# Nanobody swaps against an Actinomycetes antitoxin domain

The target is an antitoxin Xre/MbcA/ParS-like toxin-binding domain-containing protein from Actinomycetes, possibly just one domain of it. The site spans helices and loops toward its C-terminus.

Target sequence: MSLAPGGPRHRTDSVMIDTADIVRELNDLLTPRIVAGMAGKKDPGQARKWANGSLAVPPPEQERLRFAYDLLKQIESAHRRSVAQAWAITVNPRLGYTTPVKAIREERFNEAAAAMRALLEEAYDG

Starting nanobody: QVQLQESGGGLVQAGGSLRLSCAASRSGYEIILMNWYRQPPGMQRELVATIITSGITSYADSVKGRFTISRDRARNTVYLQMNSLKPEDTGVYYCNALAQNPRSGSYKFYWGQGTQVTVSS

The two are predicted to dock like this:
């Protein structure tokens, strides 16, 4: 028996991937501390509770986390896990020498997406 | 641009050890990650190990527990400590870096020239 997603459906949920599963994958890729920080939280326990489903992810935090998931999965698909990990946490000249994680925390989504596209278009041979 | 120089290859008996070095000579570029690849005789190049800017490492299954990648940030040098070597580890080992131009933000993979590792039985 499968459980239906709880609560009202958000437009970013059109892919219908459960938020807890997204957070679990992000925690695995970036660690709970970084995931919580990307969502604007100080406590890594928030990211762990989101991943195990014991705490709902509020909509603003969900937007940032789903955006990050989409970008990092594209990088992982085009290259590999280690490239996505490295890109997310490395200062980036295209982002004013901030990291993509910080840019996403600050909701600089267009800038983060453009920086990701540059990686995909330019770093082809991996 | 980034220049990579490998060293430390050679001939070694099975069960022995070697330490490869890769010196990166380029100021200003942001090195996002460093890889070791190897090309066994008559085969395609394969990824062996990766280290990213935070120090997280990853390894091919065939070398886990025997090889260790590490970095000396001060010298811009990456090492591959290879223990318990097997004849199957024979090949040309290449250093590789993904780096970003500090002004344009352009990305490129850079390759070293390779260093031969031969493991005899």
């Amino acid at each position: 028996m499968s459980l239906a997603p709880g609560g009202p459906r958000h437009r970013t949920d059109s892919v219908m991937i459960d938020t807890a599963d997204i957070v679990r994958e992000l925690n695995d890729l970036l660690t709970p501390r970084i995931v919580a920080g990307m969502a604007g939280k100080k406590d890594p326990g928030q990211a762990r509770k989101w991943a195990n489903g014991s705490l709902a992810v509020p909509p603003p935090e969900q937007e940032r986390l789903r955006f990050a998931y989409d970008l990092l999965k594209q990088i992982e698909s085009a290259h590999r896990r280690s490239v996505a990990q490295a890109w997310a946490i490395t200062v980036n000249p295209r982002l004013g020498y901030t990291t993509p994680v910080k840019a996403i925390r600050e909701e600089r989504f267009n800038e983060a997406a453009a920086a990701m596209r540059a990686l995909l278009e330019e770093a082809y041979d991996g | 641009q980034v220049q990579l120089q490998e060293s430390g290859g050679g001939l070694v008996q099975a069960g022995g050890s070697l330490r490869l070095s890769c010196a990166a000579s380029r100021s200003g570029y942001e090195i996002i990650l460093m890889n070791w690849y190897r090309q066994p005789p008559g085969m395609q190049r394969e990824l062996v190990a990766t280290i990213i800017t935070s120090g997280i490492t990853s390894y091919a299954d065939s070398v886990k527990g025997r090889f260790t990648i590490s970095r000396d940030r001060a010298r811009n040098t990456v090492y591959l400590q290879m223990n318990s070597l097997k004849p199957e580890d024979t090949g040309v080992y290449y250093c590789n870096a993904l780096a970003q131009n500090p002004r344009s933000g352009s990305y490129k993979f850079y390759w070293g020239q390779g260093t031969q590792v031969t493991v005899s039985s």

Numbering is sequential along each chain, with no antibody scheme. All structures and outcomes here are computed, not measured. Each mutant is made from, and compared with, the best design so far, and all swaps are in the nanobody.

## Arginine in place of Asn101, glycine in place of Pro102

In CDR3, Asn101 grazes target Pro93, and Pro102 makes a backbone hydrogen bond to target Tyr97. Predicted affinity is much lower. Both contacts persist, but binder Thr50 loses its hydrogen bond to target Arg80. Glycine may leave the loop too flexible.

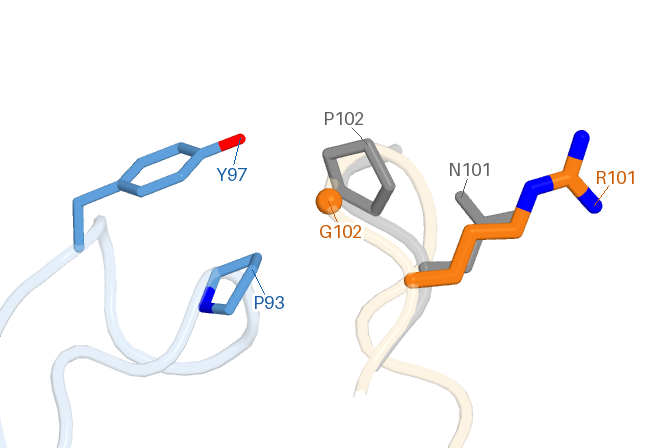
Arginine in place of Asn101 and glycine in place of Pro102 near target Pro93 and Tyr97, with old side chains gray, new ones orange and target residues blue. Throughout, dashed lines are the polar contacts of just the one model drawn; the text counts only contacts that most of the models share.

## Tyrosine in place of Ile52, asparagine in place of Phe109

Ile52 in CDR2 rests against target Gln85 and Ala86, and Phe109 in CDR3 against target His79, Ala123 and Asp125. The mutant badly underperforms in silico and cannot be placed reliably. Tyrosine may be too large beside the target helix.

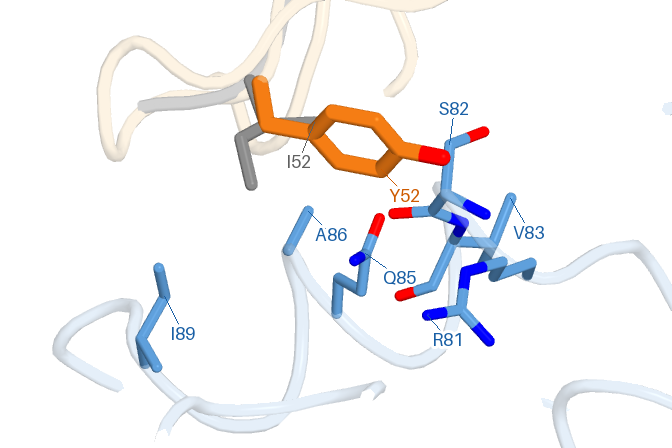
Tyrosine in place of Ile52, overlaid on the earlier pose near target Gln85 and Ala86.

## Isoleucine in place of Thr50, serine in place of Tyr107

Thr50 in CDR2 hydrogen-bonds to target Arg80. Tyr107 in CDR3 hydrogen-bonds to target Trp87 and Asn92, nestles against Trp87, Ala118, Leu119 and Ala123, and makes a backbone bond to Glu122. Binding is far less likely, by the model, and the pose is uncertain. Serine probably cannot fill the ring's space, and isoleucine lacks threonine's hydroxyl.

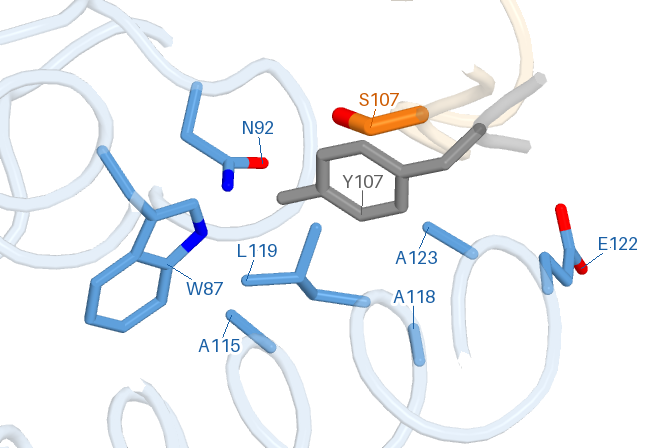
Serine in place of Tyr107, near target Trp87, Asn92 and Leu119.

## Phenylalanine in place of Ser58, glutamate in place of Phe109

Ser58 in CDR2 brushes target Ser82, while Phe109 lies against target His79, Ala123 and Asp125. The pair is predicted to impair binding severely. No dependable pose emerges, so the cause is unclear, though a ring at 58 may crowd the interface.

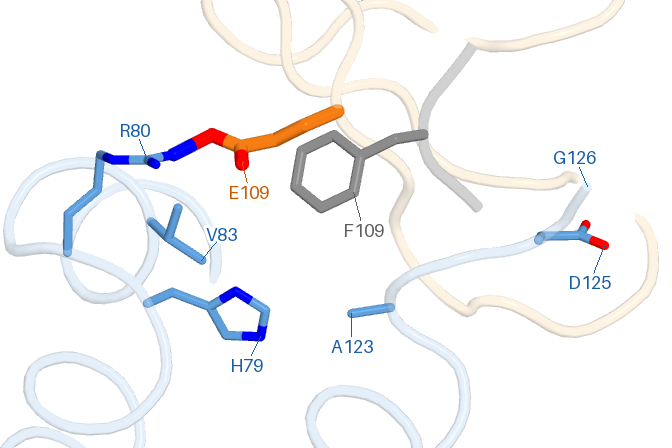
Glutamate in place of Phe109, near target His79, Ala123 and Asp125.

## Histidine in place of Tyr29, alanine in place of Pro102

Tyr29 in CDR1 has no lasting target contact, and Pro102 bonds through its backbone to target Tyr97. This mutant outperforms in silico and becomes the best design so far. Ala102 keeps the bond, His29 stays clear of the target, and binder Glu30 and Thr50 let go of target Thr90 and Arg80, respectively. The contacts do not explain the gain.

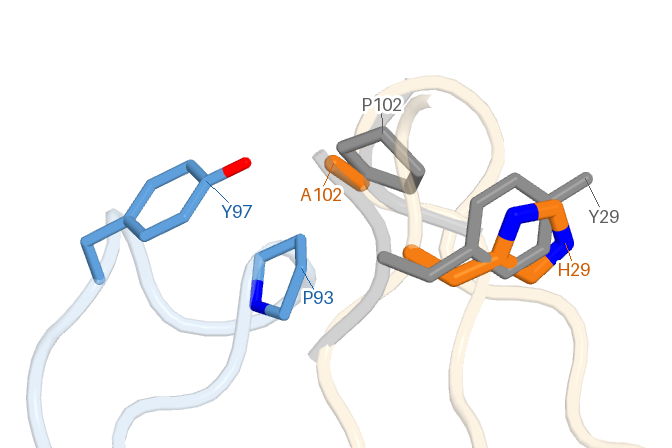
Alanine in place of Pro102 and histidine in place of Tyr29, with target Pro93 and Tyr97.

## Tryptophan in place of Thr50 and of Ala102

Thr50 now leans on target Ser82, and Ala102 holds the backbone bond to target Tyr97. Predicted affinity falls sharply. Both tryptophans keep these contacts, so the cost may lie in accommodating their bulk.

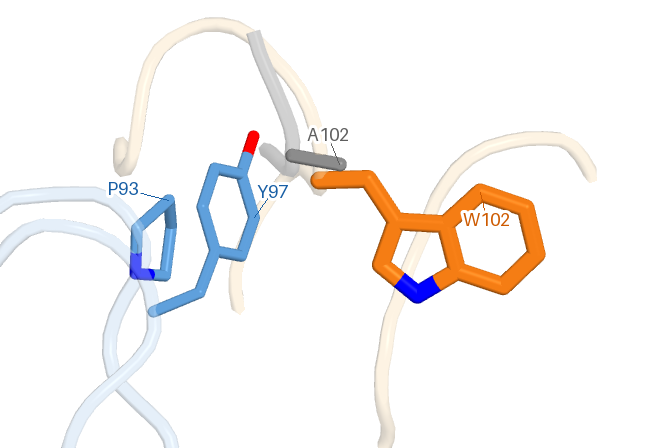
Tryptophan in place of Ala102, near target Pro93 and Tyr97.

## Phenylalanine in place of Asn101, arginine in place of Gly105

Asn101 skims target Pro93, and Gly105, also in CDR3, makes a backbone hydrogen bond to target Arg94. By the model, this mutant is much less likely to bind. Its placement is unresolved. The loop may need glycine's backbone freedom, and the new arginine could repel target Arg94.

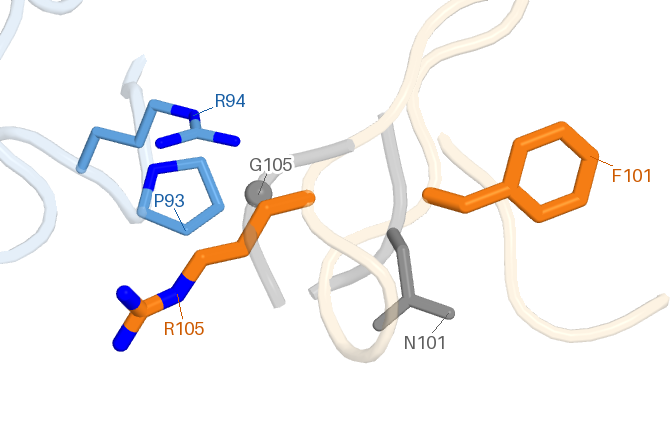
Arginine in place of Gly105 and phenylalanine in place of Asn101, near target Pro93 and Arg94.

## Leucine in place of Ala102, phenylalanine in place of Tyr107

Ala102 bonds to target Tyr97, and Tyr107 combines ring packing with hydrogen bonds to target Trp87 and Asn92. The mutant underperforms by a wide margin in silico. Leu102 keeps its backbone bond. Phe107 still meets target Trp87 and Leu119 but loses the side-chain hydrogen bonds, suggesting that the hydroxyl matters.

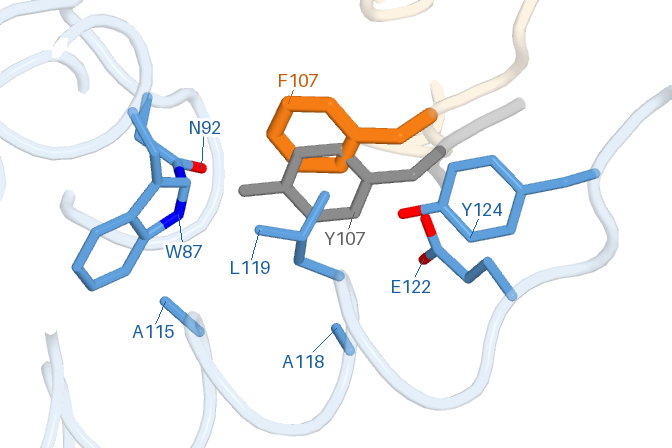
Phenylalanine in place of Tyr107, near target Trp87, Asn92 and Leu119.

## Isoleucine in place of Glu30, arginine in place of Ser106

Glu30 in CDR1 now has no stable contact, and Ser106 in CDR3 lightly touches target Arg94 and Glu122. Predicted affinity is higher, and both swaps carry forward. Ile30 settles against target Pro93, Arg106 remains peripheral, and binder Thr50 regains its bond to target Arg80. Covering the nonpolar proline plausibly helps, as might positive charge near target Glu122.

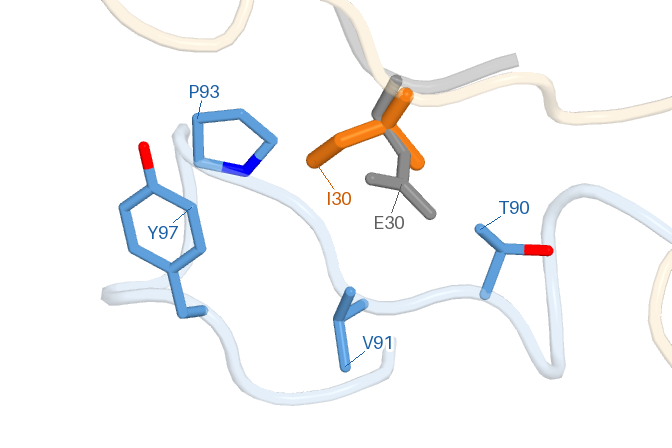
Isoleucine in place of Glu30, near target Thr90 and Pro93.

## Tyrosine in place of Leu98, leucine in place of Tyr107

Leu98 in CDR3 grazes target Val83, Leu119 and Ala123, while Tyr107 bonds to target Trp87 and Asn92 amid extensive packing. The swaps are predicted to impair binding. Tyr98 reaches target Val83 and Tyr124, but Leu107 keeps only target Leu119 and the backbone bond to Glu122. The added packing apparently cannot offset the losses.

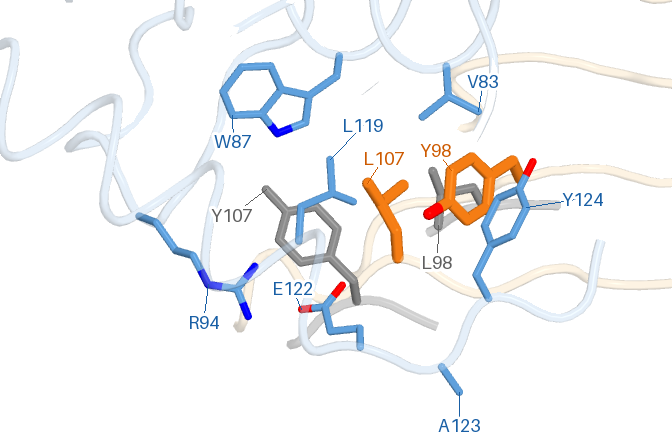
Leucine in place of Tyr107 and tyrosine in place of Leu98, near target Val83, Trp87 and Leu119.

## Phenylalanine in place of Leu98, glutamate in place of Ser104

Leu98 sits loosely by target Val83, Leu119 and Ala123, and Ser104 in CDR3 by target Arg94. In silico, the mutant underperforms heavily. Phe98 meets target Leu119 and Glu104 makes a backbone bond to target Arg94, but binder Tyr107 loses its backbone bond to target Glu122. The larger ring may displace its neighbors.

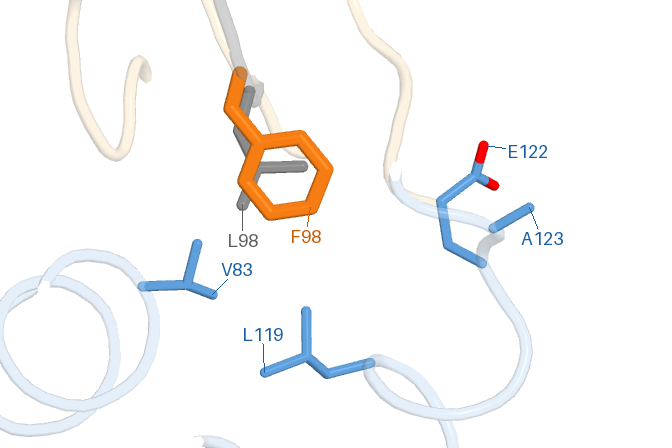
Phenylalanine in place of Leu98, near target Val83, Leu119 and Ala123.

## Glycine in place of Leu33, methionine in place of Phe109

Leu33 in CDR1 covers target Ser82, Val83 and Ala86, and Phe109 contacts target His79, Ala123, Tyr124 and Asp125. Predicted affinity is far lower. Gly33 loses steady contact, and Met109 retains only target Tyr124. Removing leucine probably leaves a gap over the helix.

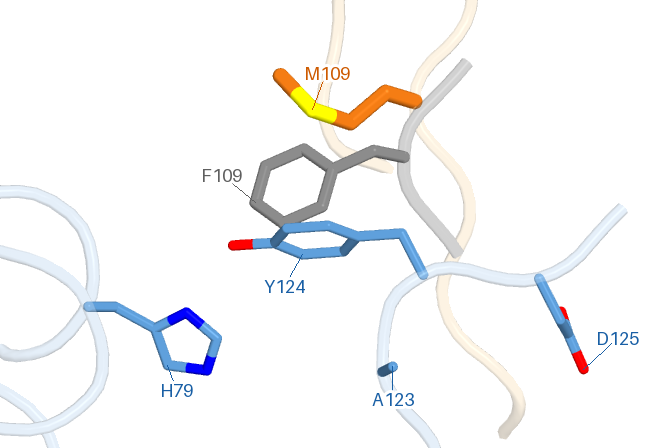
Methionine in place of Phe109, near target His79 and Tyr124.

## Threonine in place of Ser58, isoleucine in place of Arg103

Ser58 just reaches target Ser82, and Arg103 in CDR3 just reaches target Tyr97. Predicted affinity is about the same, and neither swap is kept. Thr58 makes no steady contact and Ile103 stays marginal, suggesting that neither old side chain contributes much.

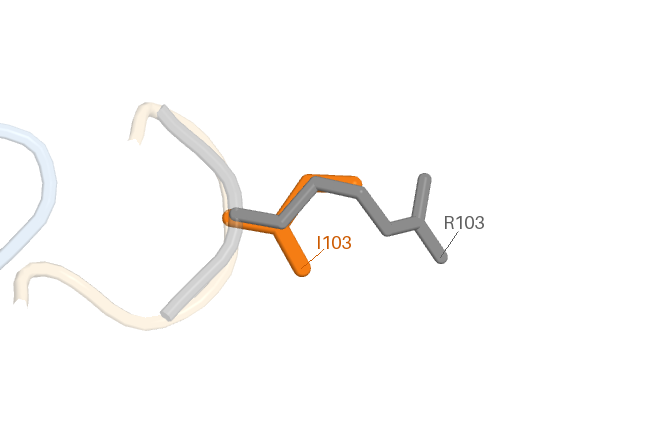
Isoleucine in place of Arg103, with no target residue close enough to draw.

## Tyrosine in place of Leu98, lysine in place of Arg103

Leu98 has glancing contact with target Val83, Leu119 and Ala123, as does Arg103 with target Tyr97. The model finds binding far less likely. Tyr98 presses against target Val83, Leu119 and Tyr124, Lys103 loses touch, and binder Ala102 and Gly105 lose their backbone bonds to the target. Since position 103 tolerates isoleucine, the likelier cause is the ring at 98 shifting CDR3.

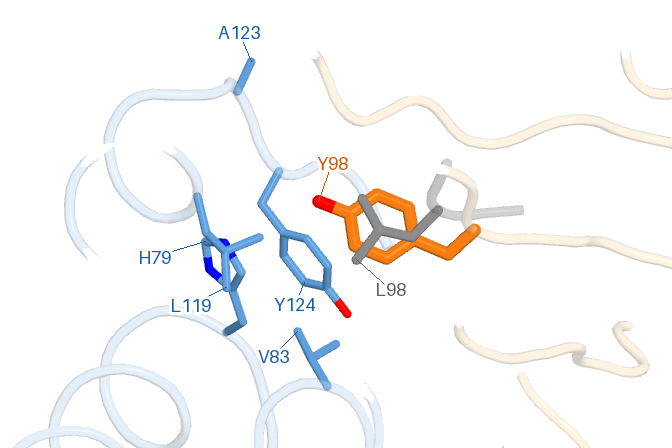
Tyrosine in place of Leu98, near target Val83, Leu119 and Tyr124.

## Arginine in place of Ile56, glutamate in place of Phe109

Ile56 in CDR2 brushes target Gln85, and Phe109 lies against target His79 and Ala123 through Asp125. The mutant performs comparably in silico and is not carried forward. Glu109 disengages, while Arg56 rests on target Gln85 and hydrogen-bonds to the backbone of target Asp28 and Leu29. These gains may offset the lost ring, or Phe109 may matter less than its contacts suggest.

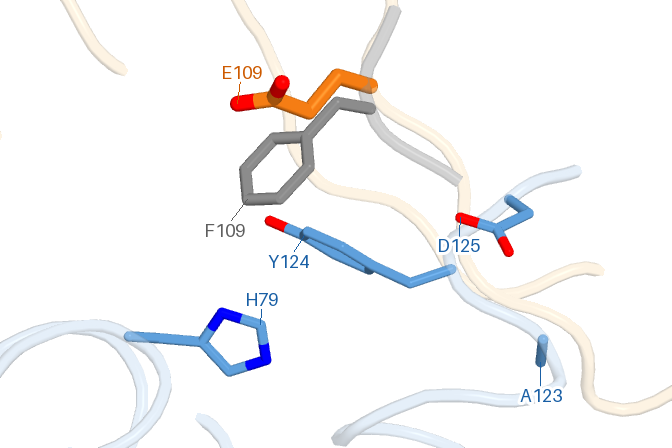
Glutamate in place of Phe109, near target His79, Tyr124 and Asp125.

## Phenylalanine in place of Ser54, leucine in place of Tyr107

Ser54 in CDR2 skims target Ile89, and Tyr107 bonds to target Trp87 and Asn92 while resting against Leu119 and its neighbors. The pair is predicted to impair binding greatly. Phe54 finds no steady partner, Leu107 loses both side-chain bonds, and binder Thr53 releases target Thr90. Leucine probably cannot replace tyrosine's reach and polarity.

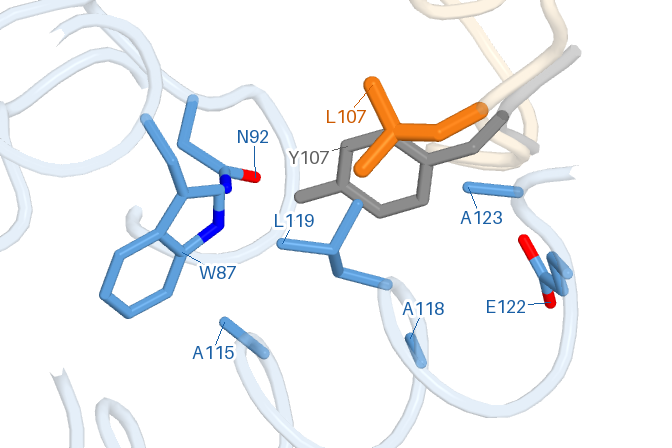
Leucine in place of Tyr107, near target Trp87, Asn92 and Leu119.

## Leucine in place of Ile32, aspartate in place of Ser58

Ile32 in CDR1 rests on target Ala86, and Ser58 grazes target Ser82. The mutant outperforms the best design so far in silico, and both swaps stay. Leu32 spreads across target Ala86, Trp87 and Thr90, while Asp58 remains marginal. Leucine's shape may fit this patch better, though the swaps are not tested separately.

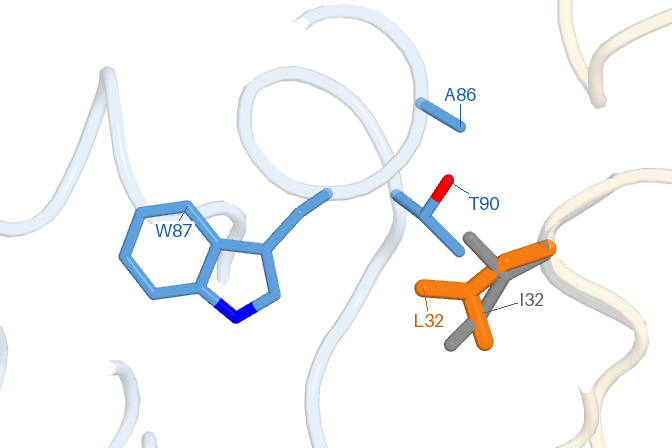
Leucine in place of Ile32, near target Ala86, Trp87 and Thr90.

## The resulting nanobody

The best design overall carries His29, Ile30, Leu32, Asp58, Ala102 and Arg106. Its predicted affinity is much higher than the starting nanobody's, and its interface is modelled with confidence.

Final sequence: QVQLQESGGGLVQAGGSLRLSCAASRSGHIILLMNWYRQPPGMQRELVATIITSGITDYADSVKGRFTISRDRARNTVYLQMNSLKPEDTGVYYCNALAQNARSGRYKFYWGQGTQVTVSS

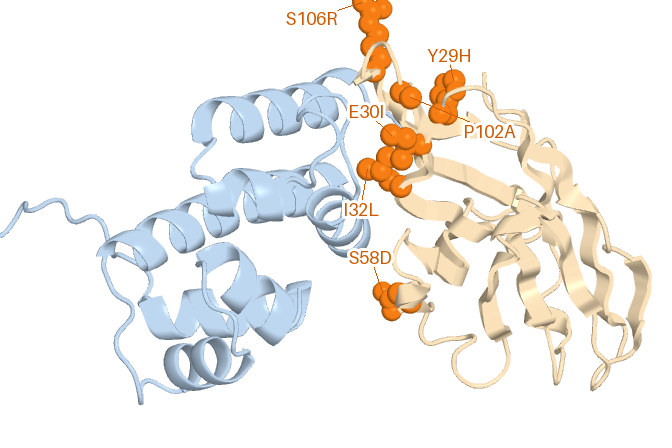
The final complex, with the target pale blue, the binder pale orange and side chains that differ from the start as orange spheres.

## What this target wants

Because swaps come in pairs, single-position preferences are inferences. The predictions favor tyrosine at binder position 107, with its ring against target Trp87 and Leu119 and its hydroxyl bonding to Trp87 and Asn92. They also favor aliphatic side chains at binder 30, 32, 33 and 52, covering target Pro93 and the stretch from Ser82 to Thr90.

Polar contacts complete the modelled interface: binder Asn35 and Thr50 bond to target Arg80, binder Thr53 to target Thr90, and binder Gln100 to target Asn92. Alanine at binder 102 and glycine at 105 suit the backbone bonds to target Tyr97 and Arg94.

The predictions disfavor mutants that replace binder Tyr107, strip Leu33, put aromatic rings at 98, or put glycine or bulky side chains at 102. Binder position 103 looks tolerant, and Phe109 can be lost without a net predicted cost when Arg56 accompanies the swap.